Designing a minibinder against an archaeal DinB protein

The target is the damage-inducible protein DinB from a Candidatus Heimdallarchaeota archaeon, and the sequence used may be just one domain of it.

Target sequence: MLANFLKSAINRHFEETKLIIDQLTDDLFEKKASEETRKTADIILHMIRSYEFYSRGLSEGEWIPAPYSLDKYNNSRKIKSLYIEVVKITNKYLENITDESLLEEVKGFNRTATKGEILLELLEHGLHHRGQLSVYYRLSKKKPAEIKYII

The binder is a 71-residue miniprotein with two helices.

Starting design: MSEEAKKELIEDFKEFLDYLEYAMYEEMIKIAPDAPEKGKLDKIDEKLDKLFERFRKKMQKYLRFVIKALS

The two are predicted to dock like this:
């Protein structure tokens, strides 16, 4: 029940975020939104890598960074394709997560955490960087796709 | 706890997450308005990090409560 709710919330996040990813152009991709921000490309790749990192770690116990780098994924079309593929990979890993799994503790981080906390962190990290991406779009004079909040 | 009570607890958590997501958006646009003044853009990433960390703590605290209540 709780695991299925969290997976559903994560997939809603993926669908909403796809709208923003689909707006990406090559000129938006390579630029900083301002001198004080990171490159838009760096934030997008960081967010995409995190989906696979968290889901593989939760499913397989392997906490290894996903291998998606800017030198390999160097234009908007490649990023859009990567996003679709990583969402599929992430959902495949999450198939193994159950309510019983959420109570399990994971060690080897700066603090002990349950798999439930880490699963929610996948969503929180995604929400954070999607918000950051939306800000970057606005600073770059691109209106980000509207997220229809339930409230 | 009954199955009905468990379902209600999860629905309350769902409503809480939906509200926080909206509230985070509303605060985010105050940090980076559509026409920001020059010089007001410094530390944007740091400001966003602090905002989301505050909301992340609230979400995690509630999840820990839900997990404990269901276990």
């Amino acid at each position: 029940m709780l695991a299925n709710f969290l997976k559903s919330a994560i997939n809603r996040h993926f669908e909403e975020t796809k709208l923003i990813i689909d707006q990406l152009t090559d000129d938006l991709f390579e630029k900083k939104a301002s001198e004080e921000t990171r490159k838009t490309a760096d934030i997008i790749l960081h967010m995409i890598r995190s989906y696979e990192f968290y889901s593989r770690g939760l499913s397989e116990g392997e906490w290894i960074p996903a291998p998606y780098s800017l030198d390999k994924y160097n234009n908007s079309r490649k990023i859009k394709s990567l996003y679709i593929e990583v969402v599929k990979i992430t959902n495949k890993y999450l198939e193994n997560i159950t309510d019983e799994s959420l109570l399990e503790e994971v060690k080897g981080f700066n603090r002990t955490a349950t798999k439930g906390e880490i699963l929610l962190e996948l969503l929180e990290h995604g929400l954070h960087h999607r918000g950051q991406l939306s800000v970057y779009y606005r600073l770059s004079k691109k209106k980000p796709a509207e997220i229809k909040y339930i409230i | 706890m009954s199955e009905e009570a468990k379902k209600e607890l999860i629905e309350d958590f769902k409503e809480f997450l939906d509200y926080l997501e909206y509230a985070m958006y509303e605060e985010m646009i105050k940090i980076a308005p559509d026409a920001p003044e020059k010089g007001k853009l410094d530390k944007i990433d740091e400001k966003l990090d602090k905002l989301f960390e505050r909301f992340r703590k609230k979400m995690q605290k509630y999840l820990r409560f839900v997990i404990k209540a269901l276990s």

The site is mostly helical. It includes the target's greasy L2 and F5, an acidic stretch at E117, E121 and E124, and a mixed surface running from H128 to L139. Every structure and outcome here is a model's prediction, untested by experiment. Each candidate mutates the working design, the best binder so far, and is compared with it.

Candidate 1. The mutations are A32→M and Q60→M. The binder's A32 rests on target V135, while Q60 lies against target L120 and hydrogen-bonds to E124 and the backbone of E117. Note: the pair is expected to weaken the complex greatly. No reliable binding pose emerges. Methionine cannot reproduce glutamine's hydrogen bonds, a plausible cause, though this candidate cannot separate the two mutations.

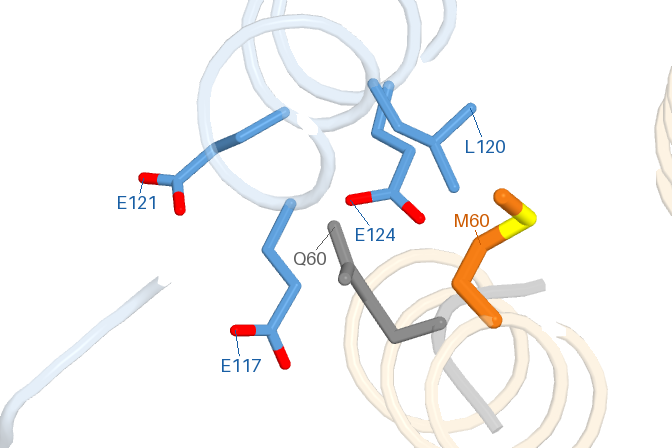
Q60→M laid onto the earlier design's pose near target E117, L120, E121 and E124, with the old side chain gray, the new one orange and target residues blue. Here and below, any dashes link polar atoms that lie close in one sampled model; some don't hold up in repeat predictions, and the text doesn't count them.

Candidate 2. M28→F replaces a methionine touching target G131 and V135, and Q60→E replaces the glutamine bonded to E117 and E124. The change seems to hurt badly. F28 reaches target H128, G131 and Q132, but E60 loses the hydrogen bonds and puts a negative charge beside target E121 and E124. Repulsion is a likely contributor, and the bulky ring may be another.

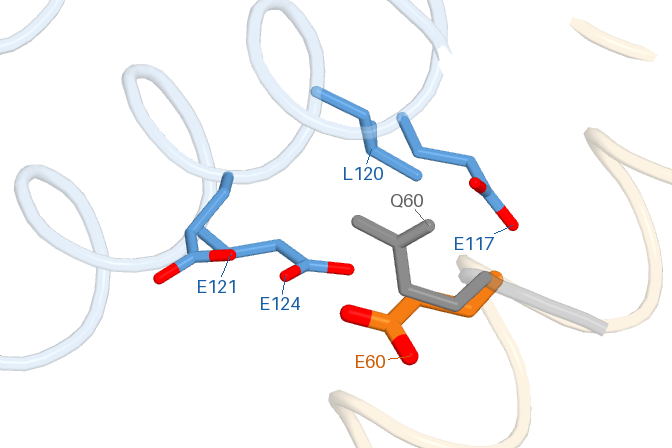
Q60→E beside target E117, L120, E121 and E124.

Candidate 3. R56→K swaps one positive side chain for another where the binder's arginine leans on target E124. Following this mutation, the complex is predicted to be more stable. K56 keeps that contact and adds a salt bridge to target E121, so the shorter lysine probably places its charge better on this acidic stretch. This becomes the working design.

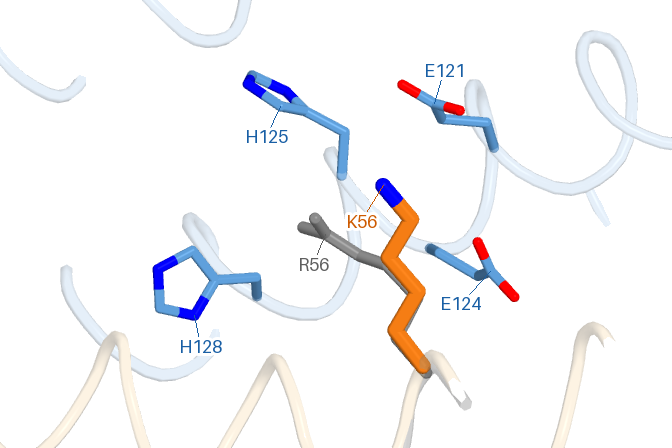
R56→K with target E121, E124, H125 and H128.

Candidate 4. A32→M comes with Q60→W. In the working design, A32 touches target L139 and Q60 still bonds to E117 and E124. After these mutations, the binder is expected to show a large loss in affinity. The model cannot place it with confidence. A big, rigid indole seems a poor substitute for an amide that bonds to two target residues, although M32 is again a confounder.

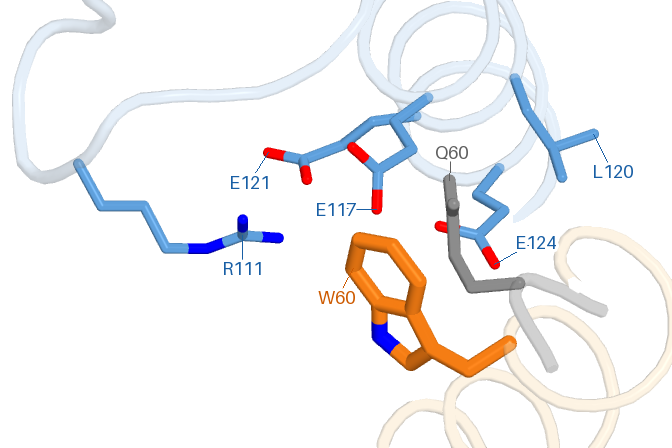
Q60→W among target R111, E117, L120, E121 and E124.

Candidate 5. M28→N alters the methionine lying on target H128 and G131, and D49→K reverses the charge of an aspartate hydrogen-bonded to H128. The binder with both is a much weaker predicted hit than the working design. N28 only grazes target G131 and V135, and K49 hardly reaches H128. Lost nonpolar packing, the charge reversal or both could be responsible.

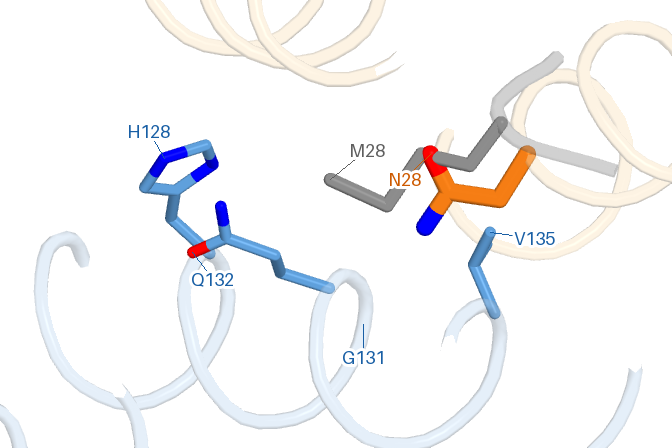
M28→N near target H128, G131, Q132 and V135.

Candidate 6. The mutations are K14→L and D45→Y. The binder's K14 lies on target F5, and D45 hydrogen-bonds to target Q132, Y136 and the backbone of R38. Note: together they are expected to weaken the complex severely. No dependable pose is found. A tyrosine is unlikely to fit a polar network built around a small carboxylate, but a cost from L14 cannot be excluded.

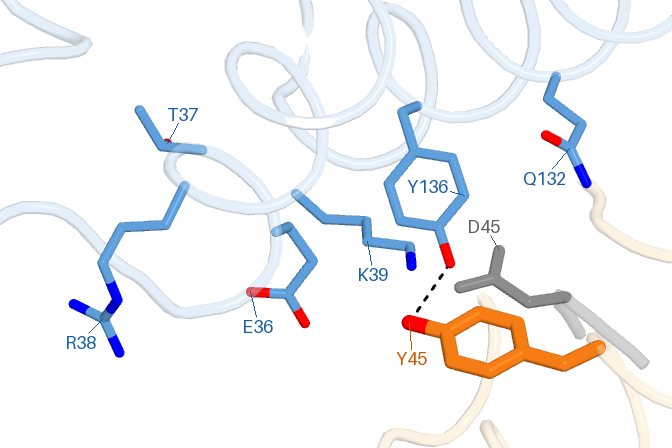
D45→Y with target E36, T37, R38, Q132 and Y136.

Candidate 7. Y22→K replaces a ring resting on target Y149 and I151, and I67→M replaces an isoleucine touching target L103. The change seems to help. K22 keeps the contact with Y149, M67 spans target L102 and L103, and the binder's Y25 picks up target I147. Methionine's longer reach may cover the leucine pair better, though neither mutation can claim the gain alone. Both join K56 in the working design.

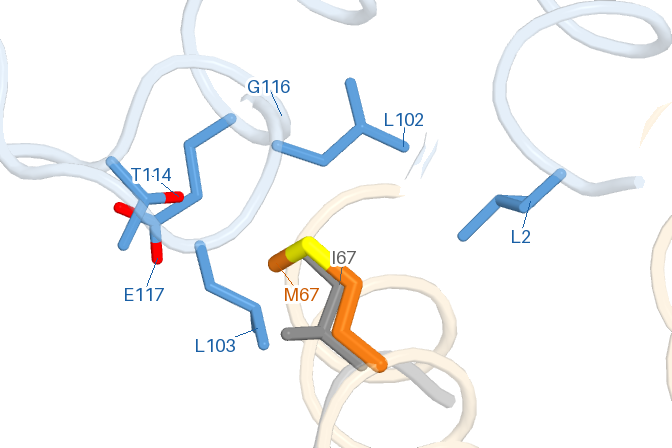
I67→M near target L2, L102, L103 and G116.

Candidate 8. M28→L changes the residue over target G131, and A32→M enlarges an alanine that only brushes target V135, R138 and L139. Following these mutations, the modelled complex is less stable. L28 still meets G131 and M32 settles against all three neighbors, but the binder's Y25 loses target S134 and I147, and its I29 loses R138. The new shapes may shift the first helix enough to cost more than they add.

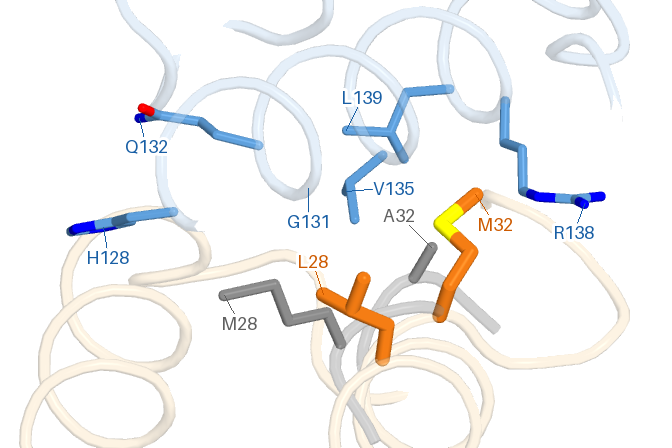
A32→M and M28→L facing target G131, V135, R138 and L139.

Candidate 9. M59→R puts a positive charge where the binder's methionine lies against target E124. After this mutation, the binder is predicted to lose affinity relative to the working design. R59 does form a salt bridge with E124, while the binder's Y25 slips off target S134 and I147. Perhaps the bridge does not repay the cost of stripping water from a charged group, though the contacts do not settle this.

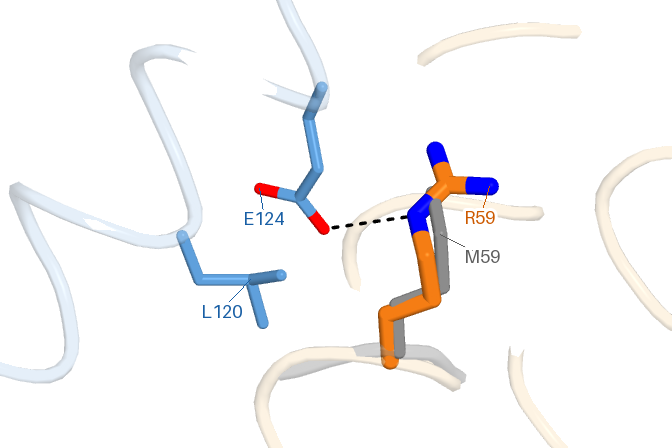
M59→R next to target L120 and E124.

Candidate 10. E53→Q removes the charge from a binder residue with no lasting target contact. The binder with Q53 is a comparable predicted hit to the working design, which stays as it is. The glutamine also stays clear of the target. The hydrogen bond from binder D49 to target H128 disappears, suggesting that it contributes little.

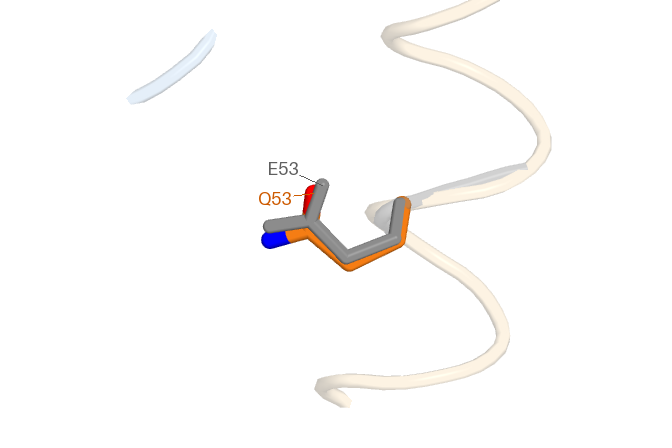
E53→Q, with no target residue close enough to draw.

Candidate 11. K56→V and Q60→S shorten two binder side chains: the lysine paired with target E121, and the glutamine bonded to E124 and the E117 backbone. Note: the pair is expected to weaken the complex sharply. V56 touches only E124, and S60 keeps a hydrogen bond to E124 but loses E117. The salt bridge from binder E21 to target R130 also goes. This acidic stretch appears to need longer polar side chains, though the blame cannot be divided.

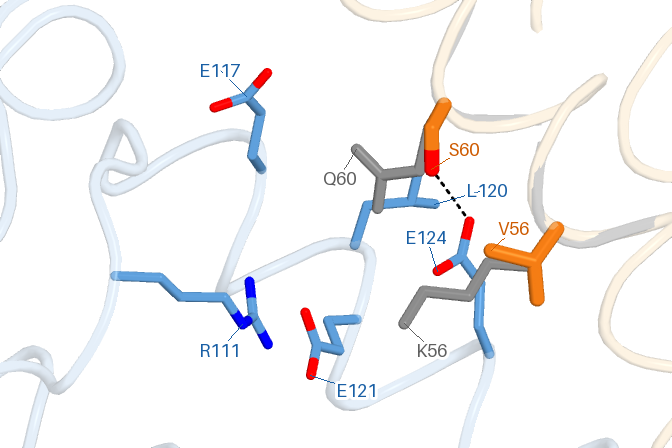
Q60→S and K56→V with target R111, E117, E121 and E124.

Candidate 12. A5→G changes a binder alanine that makes no regular target contact, and K14→R changes the lysine on target F5. The change seems to do essentially nothing, and neither mutation is kept. G5 remains out of contact, R14 still lies on F5, and the binder's K7 touches target M1. Either long side chain can probably offer its hydrocarbon stem to the ring.

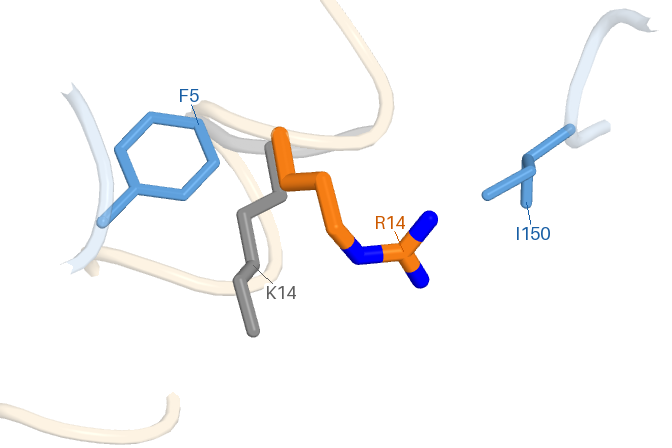
K14→R near target F5 and I150.

Candidate 13. K14→R, at the contact with target F5, is now paired with D42→G, which removes an aspartate pressed against the like-charged target E36. Following these mutations, the complex is predicted to be about equally stable. R14 holds on to F5, and G42 scarcely meets E36. Any relief from repulsion may be offset by lost contact or by glycine's poor fit in a helix. The working design is unchanged.

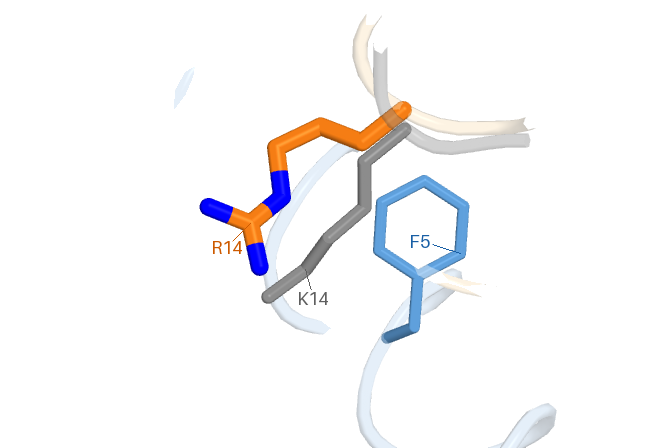
K14→R against target F5.

Candidate 14. Y19→L replaces a binder tyrosine that has no persistent target contact in the working design. After this mutation, the binder is expected to show roughly the same affinity, and it is not adopted. L19 finds no partner either, which probably explains the indifference. The binder's Y25 loses target I147 and its K7 gains target M1, with no evident net effect.

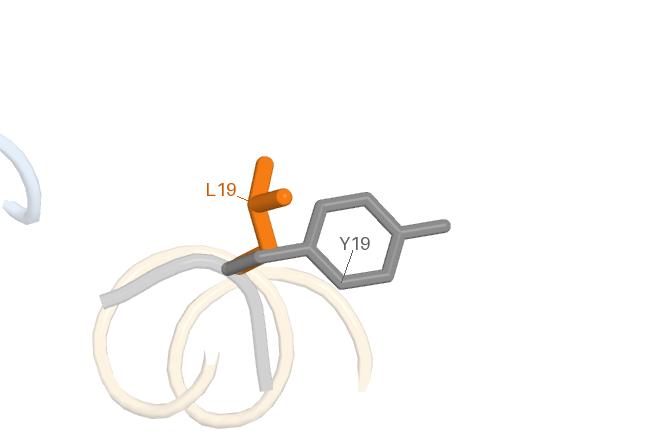
Y19→L, with no target residue within drawing range.

Candidate 15. D49→E lengthens the aspartate bonded to target H128, and F52→Y adds a hydroxyl to the ring lying on target E124 and H128. The binder with both is a similar predicted hit to the working design, and is set aside. E49 loses the hydrogen bond, while Y52 keeps the ring contacts and bonds to the backbone of target H125. The two effects may cancel, or both may be small.

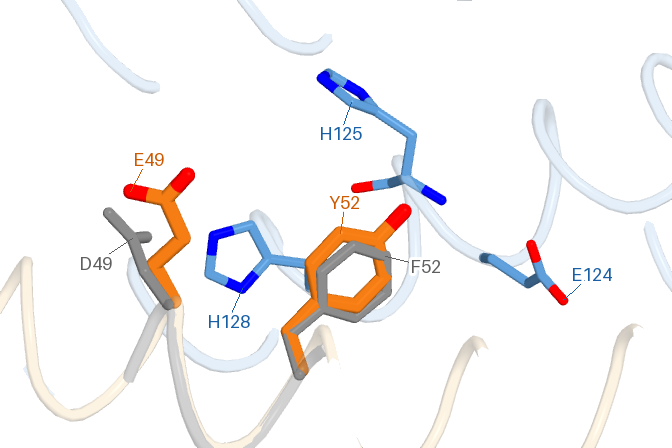
F52→Y and D49→E around target E124, H125 and H128.

Candidate 16. A32→M is combined with I44→L. The binder's A32 skims target V135, R138 and L139, and I44 skims V135. Note: the pair is expected to leave the complex about as stable as before, and is not kept. M32 packs against all three residues and L44 lightly touches target T37, V135 and L139, while the binder's E21 loses its salt bridge to target R12. Since M32 is tolerated here, its partner mutations become the likelier causes of the losses in candidates 1, 4 and 8.

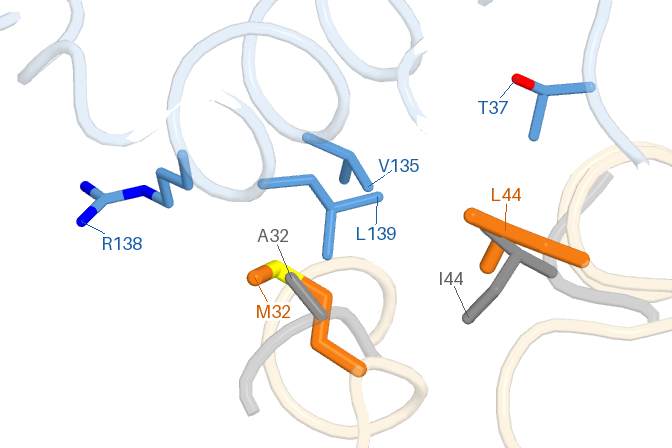
A32→M and I44→L near target T37, V135, R138 and L139.

Candidate 17. I29→G removes the binder side chain that leans on target R138. The change seems to make no real difference, so I29 stays. G29 has no stable contact, and the binder's Y25 trades target S134 and I147 for a hydrogen bond to the backbone of L127. Either the R138 contact is worth little or this rearrangement makes up for it.

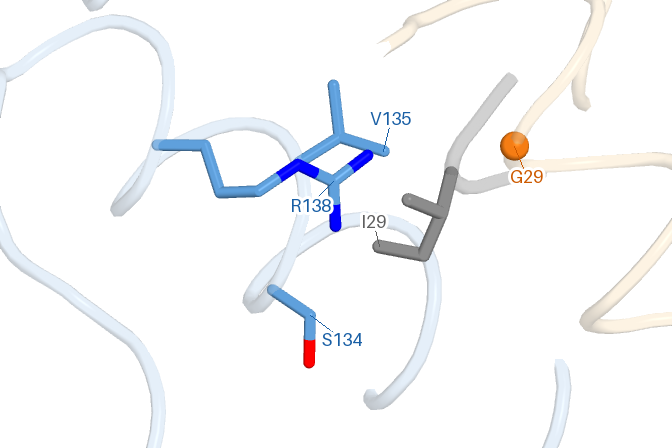
I29→G beside target S134, V135 and R138.

Candidate 18. F13→W enlarges the binder ring that sits against target L2 and F5. Following this mutation, the complex is predicted to be far less stable. W13 keeps L2 and reaches target L6 and L120 but leaves F5, and the binder's E21 loses its salt bridge to target R130. The indole is probably too large to sit as phenylalanine does, so its new contacts come at the expense of fit.

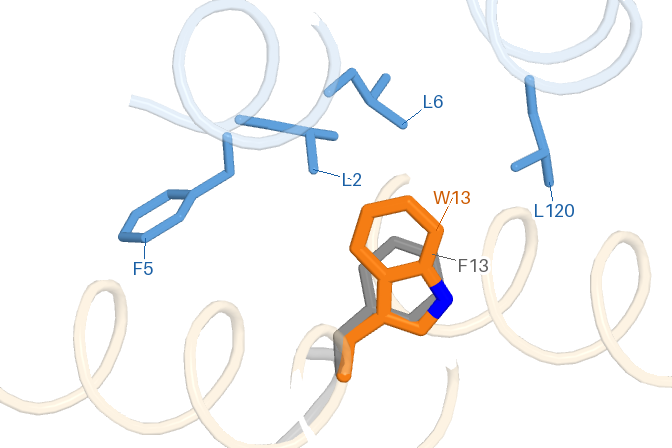
F13→W among target L2, F5, L6 and L120.

Candidate 19. F13→D puts a small acid in place of the same ring on target L2 and F5. After this mutation, the binder is expected to suffer a large drop in affinity. The model offers no trustworthy pose. Aspartate would remove the ring's packing and push a charge into a greasy patch. Together with the tryptophan result, this suggests that both size and nonpolar character matter here.

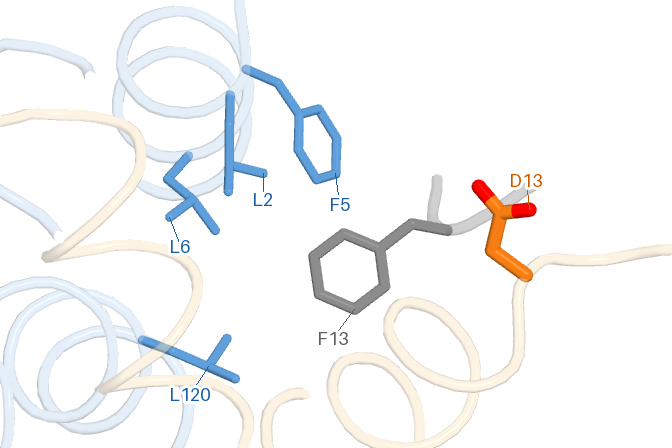
F13→D laid onto the earlier design's pose, near target L2, F5, L6 and L120.

The best design overall is candidate 7, which carries R56→K, Y22→K and I67→M. It is predicted to bind better than the starting design, with a confidently modelled interface.

Final design: MSEEAKKELIEDFKEFLDYLEKAMYEEMIKIAPDAPEKGKLDKIDEKLDKLFERFKKKMQKYLRFVMKALS

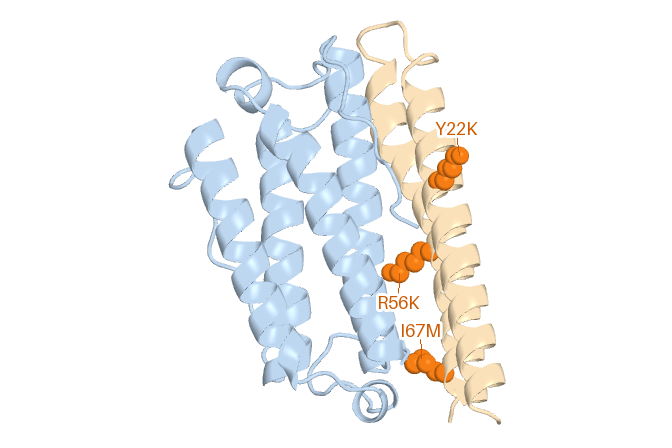
The final complex, with the target pale blue, the binder pale orange and side chains that differ from the start shown as orange spheres.

The predictions favor a binder that covers the target's L2 and F5 with nonpolar side chains, above all a phenylalanine at position 13, where neither a larger ring nor an acid is tolerated. The binder's I10, L17, L63, V66 and L70 surround this patch, and M67, which arrived together with K22, extends the cover to target L102 and L103.

On the acidic stretch, they favor lysine at binder position 56 to pair with target E121, and glutamine at 60 to bond with E124 and the E117 backbone. Every candidate that replaces Q60 fares far worse, though each carries a second mutation. Positive charge is not welcome everywhere along this stretch: position 59 prefers methionine to arginine despite the available salt bridge.

Further along, the evidence from paired mutations points to keeping a small hydrogen-bonding aspartate at binder position 45 for target Q132 and Y136, and a flexible methionine at 28 over G131. The binder's positions 5, 19, 29, 42 and 53 accept the substitutions tried, as do 14, 44, 49 and 52 when the swap is conservative. The changes to avoid are those that trade a well-fitted side chain for extra bulk, remove the polar anchors or put an acid beside the target's glutamates at position 60.